# Side-chain replacements in a nanobody against a DUF465 protein

The target is a DUF465 domain-containing protein from Alcanivoracaceae.

Target sequence: MLGEIHSIHHEFPEHHARIDDLARSDPGFRSQIQEHDKLDKRIRGLELRESPIGDEEMEALKRHRLQLKDQILKRLLNGA

Starting nanobody, numbered sequentially along the chain: QVQLQESGGGLVQPGGSLRLSCAASGFTVSDYIMSWVRQAPGEGREWVSDIFSFTGTAYYADSVKGRFTIARDNVKNTLYLLMDSLKSDDTAVYYCARFDADDDTDYGTLYWGQGTQVTVSS

A model of the two together, with the target as the first chain:
């Protein structure tokens, strides 16, 4: 969906407390969350402005967002 | 005061090269997604490149991929755009921009510099 929010808290509502705790104690994890959420907001901004960005480049940004999401999820499940 | 000052533009023949600089003050460039955006005469603004804050990963518009390189120097707090194999279609004002993700919007905003003119003319 165009303009849909994909922040980590929106993607993993069942893990809010775990995300907050881990981000507090692990700077690397906090950086991953921040990078993911900045990227999500950047993608949304590019989509909503009738995109000056090509489809291939948008797909690359969305793949990067997915890679970050997968790394974050892996950490959430493995440290539980 | 946040400030972005672009420089390095000029007149160049097709096939030539330029390096654009963007000196930043009032913030640390490596804390933000930084962008180059250009605007040709009579056109809307066109995204050129982003460099990401954490990884330094770069993304490019299809029209410049392979010819342009975005880079940053964290010691000088400066963003660069290295432009090779320039074409007449690259003629534009080039803006350095900081992406503000901390605003109250769902999509962020760009804080723009004043721009530097690049003219590619045979």
């Amino acid at each position: 969906m165009l303009g849909e929010i994909h922040s980590i808290h929106h993607e993993f509502p069942e893990h809010h407390a775990r995300i907050d705790d881990l981000a507090r104690s692990d700077p690397g994890f906090r950086s991953q969350i921040q990078e993911h959420d900045k990227l999500d907001k950047r993608i949304r901004g590019l989509e909503l402005r009738e995109s000056p960005i090509g489809d291939e480049e948008m797909e690359a940004l969305k793949r990067h967002r997915l890679q970050l999401k997968d790394q974050i999820l892996k950490r959430l499940l493995n440290g539980a | 005061q946040v400030q972005l000052q672009e420089s390095g533009g000029g007149l160049v023949q097709p096939g030539g090269s330029l390096r654009l600089s963007c000196a930043a003050s009032g913030f640390t460039v490596s804390d933000y997604i930084m962008s180059w955006v250009r605007q040709a005469p009579g056109e809307g603004r066109e995204w050129v490149s982003d460099i990401f804050s954490f990884t330094g990963t770069a993304y490019y518009a299809d029209s410049v991929k392979g010819r342009f390189t975005i880079a940053r120097d964290n010691v000088k707090n400066t963003l660069y755009l290295l432009m090779d194999s320039l074409k007449s279609d690259d003629t534009a004002v080039y803006y350095c921009a900081r992406f503000d993700a901390d605003d109250d919007t769902d999509y962020g905003t760009l804080y723009w510099g004043q721009g530097t003119q690049v003219t590619v003319s045979s």

Every structure and binding outcome here comes from prediction, and nothing has been measured.

1. The variant with p.Asp106Asn and p.Gly108Arg ranks worse than the starting nanobody, which remains the parent sequence. In the parent's CDR3, Asp106 makes a backbone hydrogen bond with target Arg44, and Gly108 grazes target Lys41. The variant cannot be placed reliably on the target. Removing a negative charge and adding a positive one beside these basic residues may be unfavorable, as may the loss of glycine's flexibility.

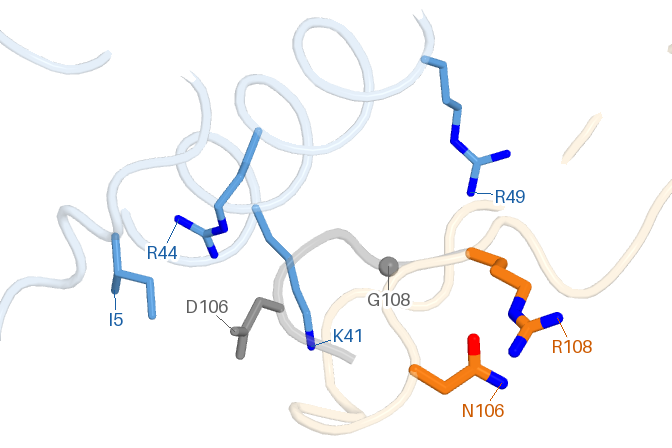
Replacements p.Asp106Asn and p.Gly108Arg are overlaid on the parent pose near target Lys41, Arg44 and Arg49, with old side chains gray, new ones orange and target residues blue. Only one of the repeated predictions is pictured each time, with dashes for its possible hydrogen bonds; the description keeps to bonds found in a majority of the models.

2. On its own, p.Phe99Glu in CDR3 ranks worse than the parent sequence. Phe99 rests against target Lys41 and Arg42, whereas the glutamate variant has no dependable binding geometry. An acid might seem a natural partner for these residues, but lysine and arginine also have long hydrocarbon stems. The ring probably covers them in a way that glutamate cannot.

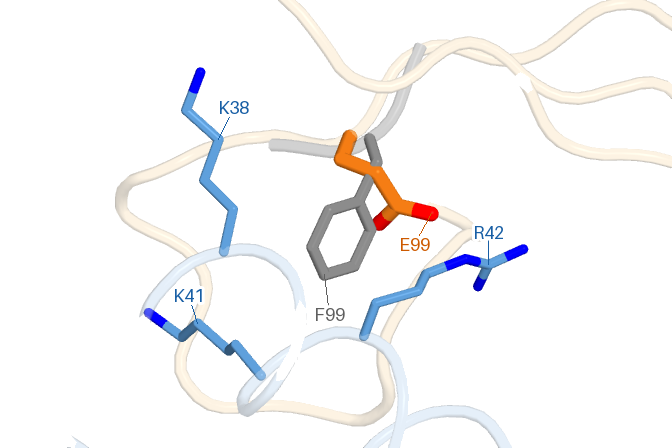
Replacement p.Phe99Glu is overlaid on the parent pose beside target Lys38, Lys41 and Arg42.

3. Combining p.Tyr107Gln with p.Gly108Trp gives a variant that ranks worse. Binder Tyr107 lies over target Gly45 and Leu48, where glycine leaves room on the helix for a flat ring. The variant's position is uncertain, so its contacts are unknown. Glutamine may cover this patch poorly, or tryptophan may crowd the loop near target Lys41.

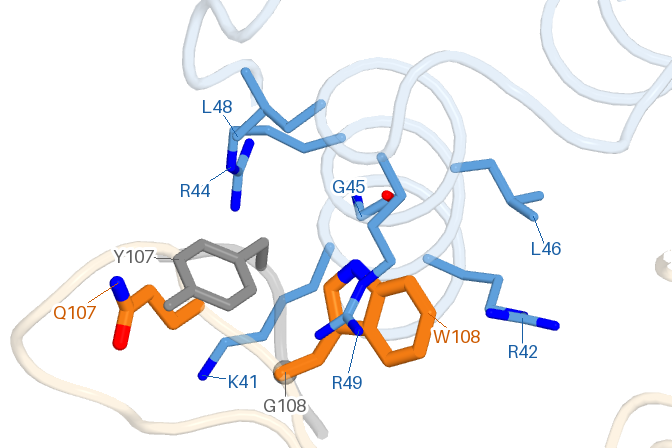
Replacements p.Tyr107Gln and p.Gly108Trp are superimposed on the parent pose near target Lys41, Gly45, Leu48 and Arg49.

4. With p.Ser53Pro and p.Tyr59Ile in CDR2, the nanobody ranks better and becomes the parent sequence. Ser53 hydrogen-bonds to target Glu35 and Lys38, which Pro53 only brushes. Ile59 keeps the tyrosine's packing against target Ala60, Leu61 and His64 but lacks its hydrogen bond to His64. Nearby, binder Phe52 and Thr57 gain contact with target His64, and binder Thr55 with target Glu35. Closer seating of the loop may outweigh the lost hydrogen bonds, although neither replacement can be credited alone.

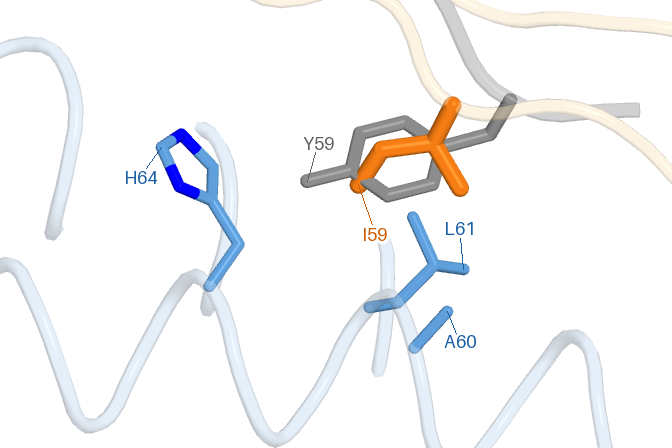
Replacement p.Tyr59Ile is shown with target Ala60, Leu61 and His64.

5. The replacement p.Asp102Glu leaves the ranking essentially unchanged and is not carried forward. Asp102 in CDR3 scarcely reaches target Lys38, while the longer glutamate forms a salt bridge with it. A new ion pair need not bring a net gain, possibly because shedding water and restraining two flexible side chains offset the attraction.

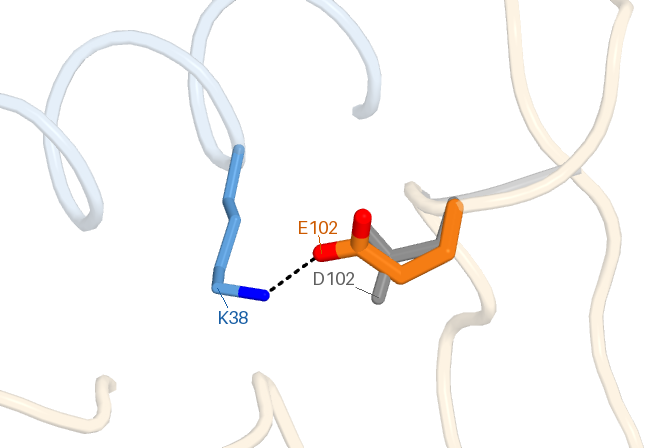
Replacement p.Asp102Glu is shown beside target Lys38.

6. A variant carrying p.Asp106Asn and p.Gly108Asn ranks worse. In the current parent, Asp106 and Gly108 make backbone hydrogen bonds with target Arg44 and Arg49, respectively, and the variant yields no trustworthy complex. Since no arginine is introduced, that residue cannot be the common explanation for variants 1 and 6. Both remove the aspartate and the glycine, and either loss could unsettle CDR3.

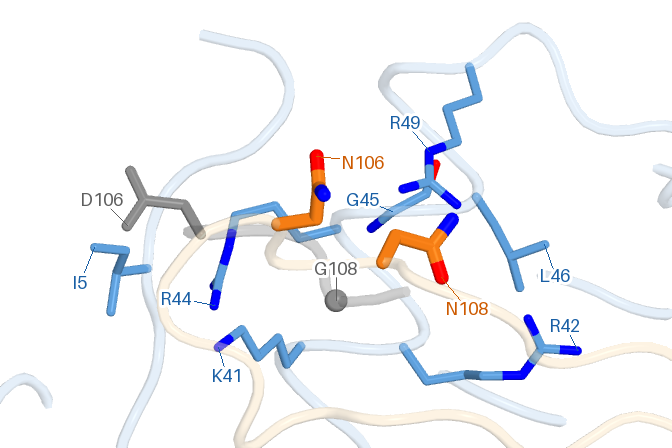
Replacements p.Asp106Asn and p.Gly108Asn are overlaid on the parent pose near target Lys41, Arg44 and Arg49.

7. Pairing p.Phe54Asp with p.Ile59Tyr ranks worse than the parent sequence. Phe54 lies along target Ser31, Gln34 and Glu35 and makes a backbone hydrogen bond with Glu35. Asp54 instead brings a negative charge close to that glutamate. Tyr59 retains target Leu61 but not the isoleucine's contacts with Ala60 and His64. Binder Thr55 also loses its hydrogen bonds to target Glu35, and binder Phe52 leaves target His64. Charge repulsion is a plausible cause, though the tyrosine may contribute.

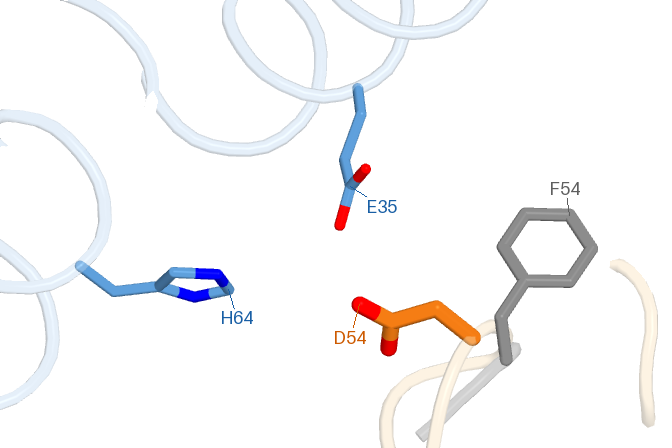
Replacement p.Phe54Asp is shown near target Glu35 and His64, with the parent overlaid on the variant's pose.

8. The single replacement p.Phe52Arg ranks far worse. Phe52 in CDR2 sits among target Glu35, Leu39, Leu61 and His64, and with arginine the prediction settles on no clear arrangement. Although arginine could in principle pair with the glutamate, placing its charged tip between leucines is probably too costly.

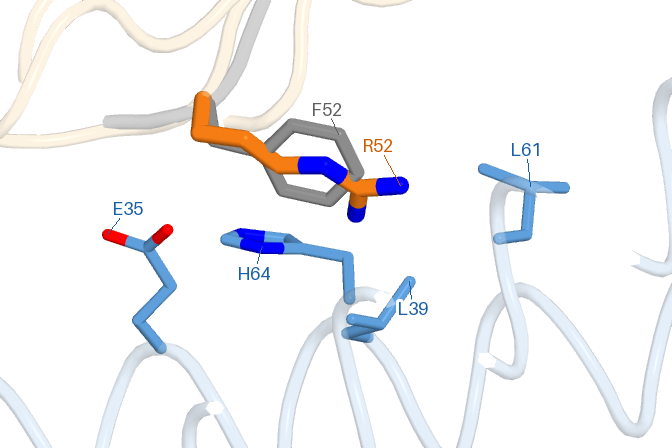
Replacement p.Phe52Arg is superimposed on the parent pose among target Glu35, Leu39, Leu61 and His64.

9. Together, p.Phe54Arg and p.Thr57Ser rank worse. Arg54 lies against target Glu35 and forms a salt bridge with it, but lacks the ring's contacts with target Ser31 and Gln34. Ser57 does not maintain the threonine's contact with target His64. The nanobody also shifts: its Trp47 trades target Glu57 for Leu46, its Ile59 meets target Glu57, and its Ala61 meets target Pro52. Meanwhile, binder Ile33 and Phe52 lose target Lys38 and Glu35, respectively. The new contacts apparently do not repay the disturbed packing.

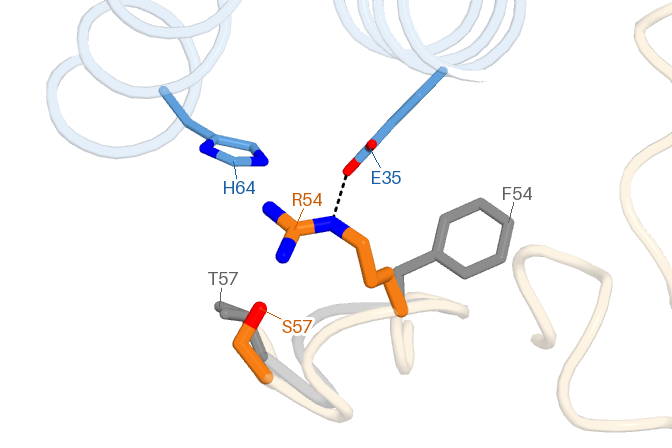
Replacements p.Phe54Arg and p.Thr57Ser appear near target Glu35 and His64, with the parent overlaid on the variant's pose.

10. The variant with p.Asp31Leu and p.Phe54Tyr ranks worse. In CDR1, Leu31 gains a backbone hydrogen bond with target Lys38, which Asp31 only skims. Tyr54 preserves the packing against target Ser31, Gln34 and Glu35 but loses the backbone hydrogen bond with Glu35. This small exchange of contacts does not clearly explain the result.

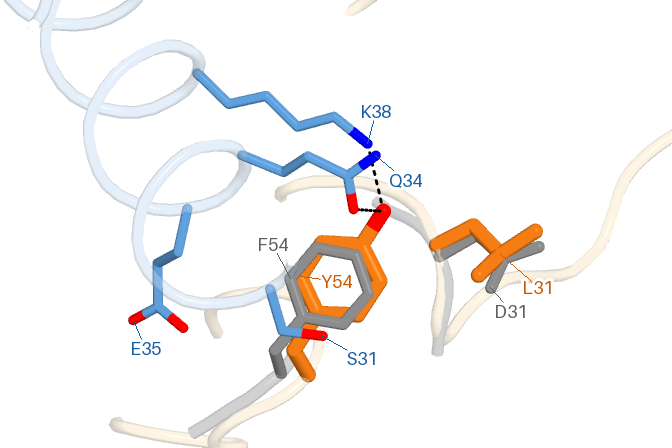
Replacements p.Asp31Leu and p.Phe54Tyr are shown with target Ser31, Gln34, Glu35 and Lys38.

11. Introduced alone, p.Phe52Met ranks better and joins Pro53 and Ile59 in the parent sequence. Met52 keeps the contacts with target Glu35, Leu39 and His64 and gives up the one with Leu61. The gain therefore does not come from touching more residues. A flexible, nonpolar side chain may fit this space with less strain than a rigid ring, while avoiding the charge that arginine brings.

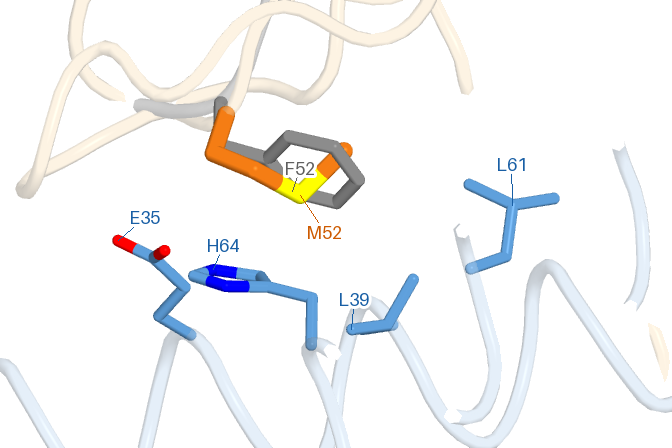
Replacement p.Phe52Met is shown among target Glu35, Leu39, Leu61 and His64.

12. With p.Ile59Phe and p.Thr105Ser, the variant ranks far better, and both replacements are carried forward. In the Met52 parent, Ile59 contacts target Ala60 and Leu61, whereas Phe59 also reaches His64. In CDR3, Ser105 makes the same backbone hydrogen bond with target Lys41 as threonine does. Wider coverage of the target helix by the ring is a plausible explanation, but an effect of serine on CDR3 cannot be excluded.

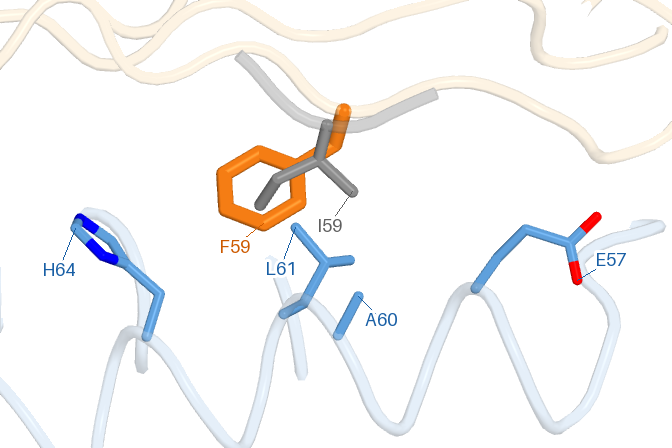
Replacement p.Ile59Phe is shown with target Glu57, Ala60, Leu61 and His64.

13. The p.Ser35Thr variant ranks about level with the parent sequence, so serine stays. Both side chains hydrogen-bond to target Arg42 from CDR1. Threonine preserves the hydroxyl group, and its extra methyl group appears to be tolerated without adding anything useful.

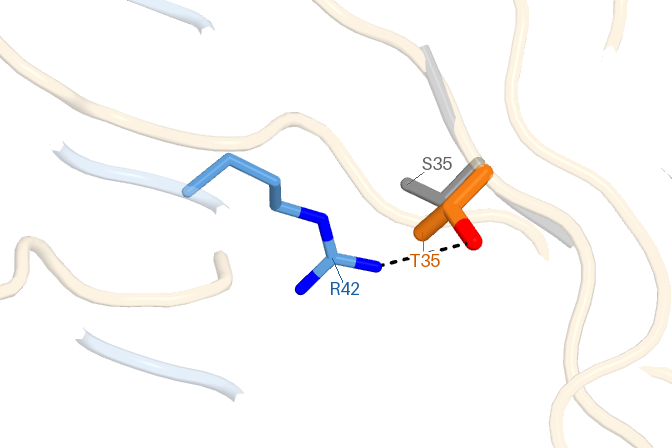
Replacement p.Ser35Thr is shown beside target Arg42.

14. Making p.Phe54Ile and p.Phe99Gly together produces a far worse ranking. In the parent, Phe54 covers target Ser31 and Glu35, while Phe99 covers target Lys41 and Arg42. Without these rings, no reliable docking is predicted. Branched isoleucine may lie poorly against the helix, and glycine offers no side chain for packing. The result agrees with variant 2, though it does not separate the two losses.

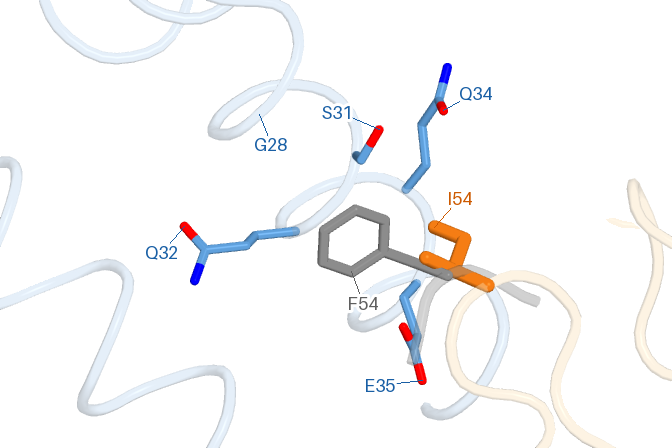
Replacement p.Phe54Ile is shown near target Ser31, Gln34 and Glu35.

15. The combination of p.Met52Val and p.Asp106Phe ranks far worse. Met52 reaches target Glu35, Leu39 and His64, and Asp106 has its backbone hydrogen bond with target Arg44, but the variant's placement is too uncertain to assign contacts. Valine may be too short to fill the methionine's space. Equally, a bulky ring in place of the aspartate may disturb CDR3 beside a basic surface.

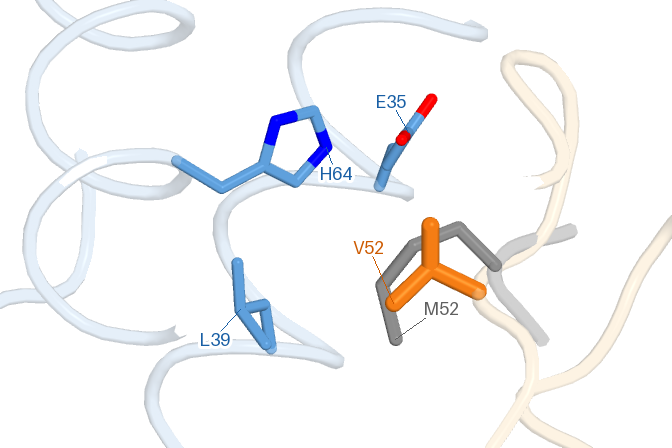
Replacement p.Met52Val is shown with target Glu35, Leu39 and His64.

16. A variant bearing p.Asp50Glu and p.Met52Arg ranks far worse and is set aside. The parent's Asp50, in CDR2, forms a salt bridge with target Arg42, and its Met52 nestles against target Glu35, Leu39 and His64. No convincing complex emerges for the variant. Arginine at position 52 is harmful alone in variant 8 and could account for this outcome, leaving the effect of the longer acid unresolved.

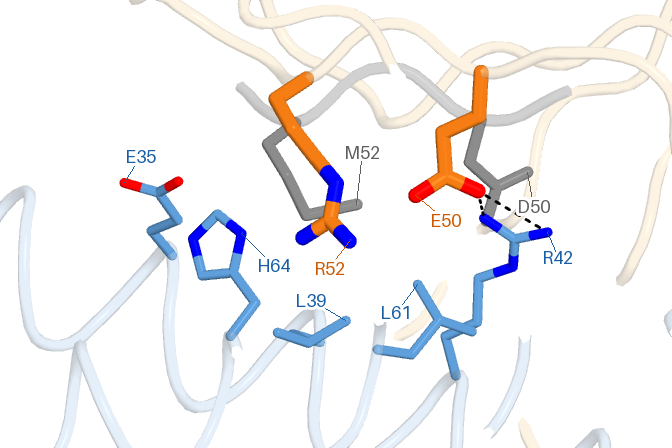
Replacements p.Asp50Glu and p.Met52Arg are shown with target Glu35, Leu39, Arg42, Leu61 and His64.

The best design overall is variant 12, which carries p.Phe52Met, p.Ser53Pro, p.Tyr59Phe and p.Thr105Ser relative to the starting nanobody. It ranks far better than the start, and its interface is predicted with confidence.

Final sequence: QVQLQESGGGLVQPGGSLRLSCAASGFTVSDYIMSWVRQAPGEGREWVSDIMPFTGTAFYADSVKGRFTIARDNVKNTLYLLMDSLKSDDTAVYYCARFDADDDSDYGTLYWGQGTQVTVSS

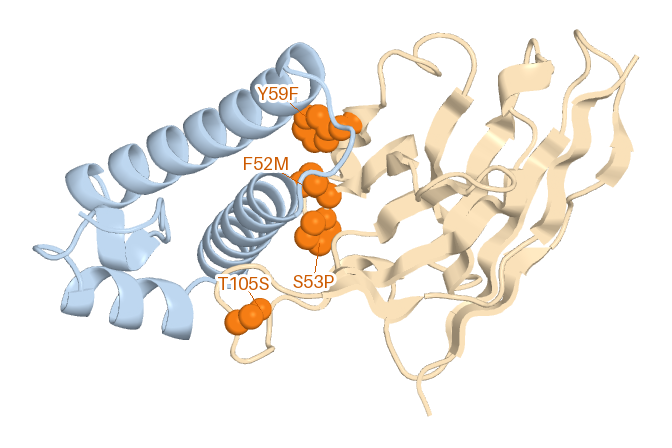
The whole final complex shows the target in pale blue and the nanobody in pale orange, with side chains that differ from the start as orange spheres.

Against this target, the predictions favor a CDR2 that presents nonpolar side chains to the helices. Binder position 52 does best with methionine against target Glu35, Leu39 and His64, the only improvement traced to a single replacement. Phenylalanine at 59 spans target Ala60, Leu61 and His64, although it, Pro53 and Ser105 are supported only by paired changes. Phenylalanine at 54 covers target Ser31 and Glu35, and every variant replacing it ranks worse, always with a second replacement present.

Along the target's basic stretch, the favored design combines packing with polar contacts. Binder Ile33 and Phe99 lie against target Lys38, Lys41 and Arg42. Binder Asp50 and a small hydroxyl side chain at 35 engage target Arg42, while binder Asp103 pairs with target Lys41. Backbone hydrogen bonds link CDR3 to target Lys41 and Arg44, binder Tyr107 covers target Leu48, and framework Trp47 rests on target Ile53 and Glu57.

The predictions argue most directly against arginine at binder position 52 and glutamate at 99. Less directly, they disfavor a short side chain at 52, a charge at 54, and replacement of Asp106, Tyr107 or Gly108. They favor preserving well-fitted packing over adding a salt bridge merely because an opposite charge lies within reach.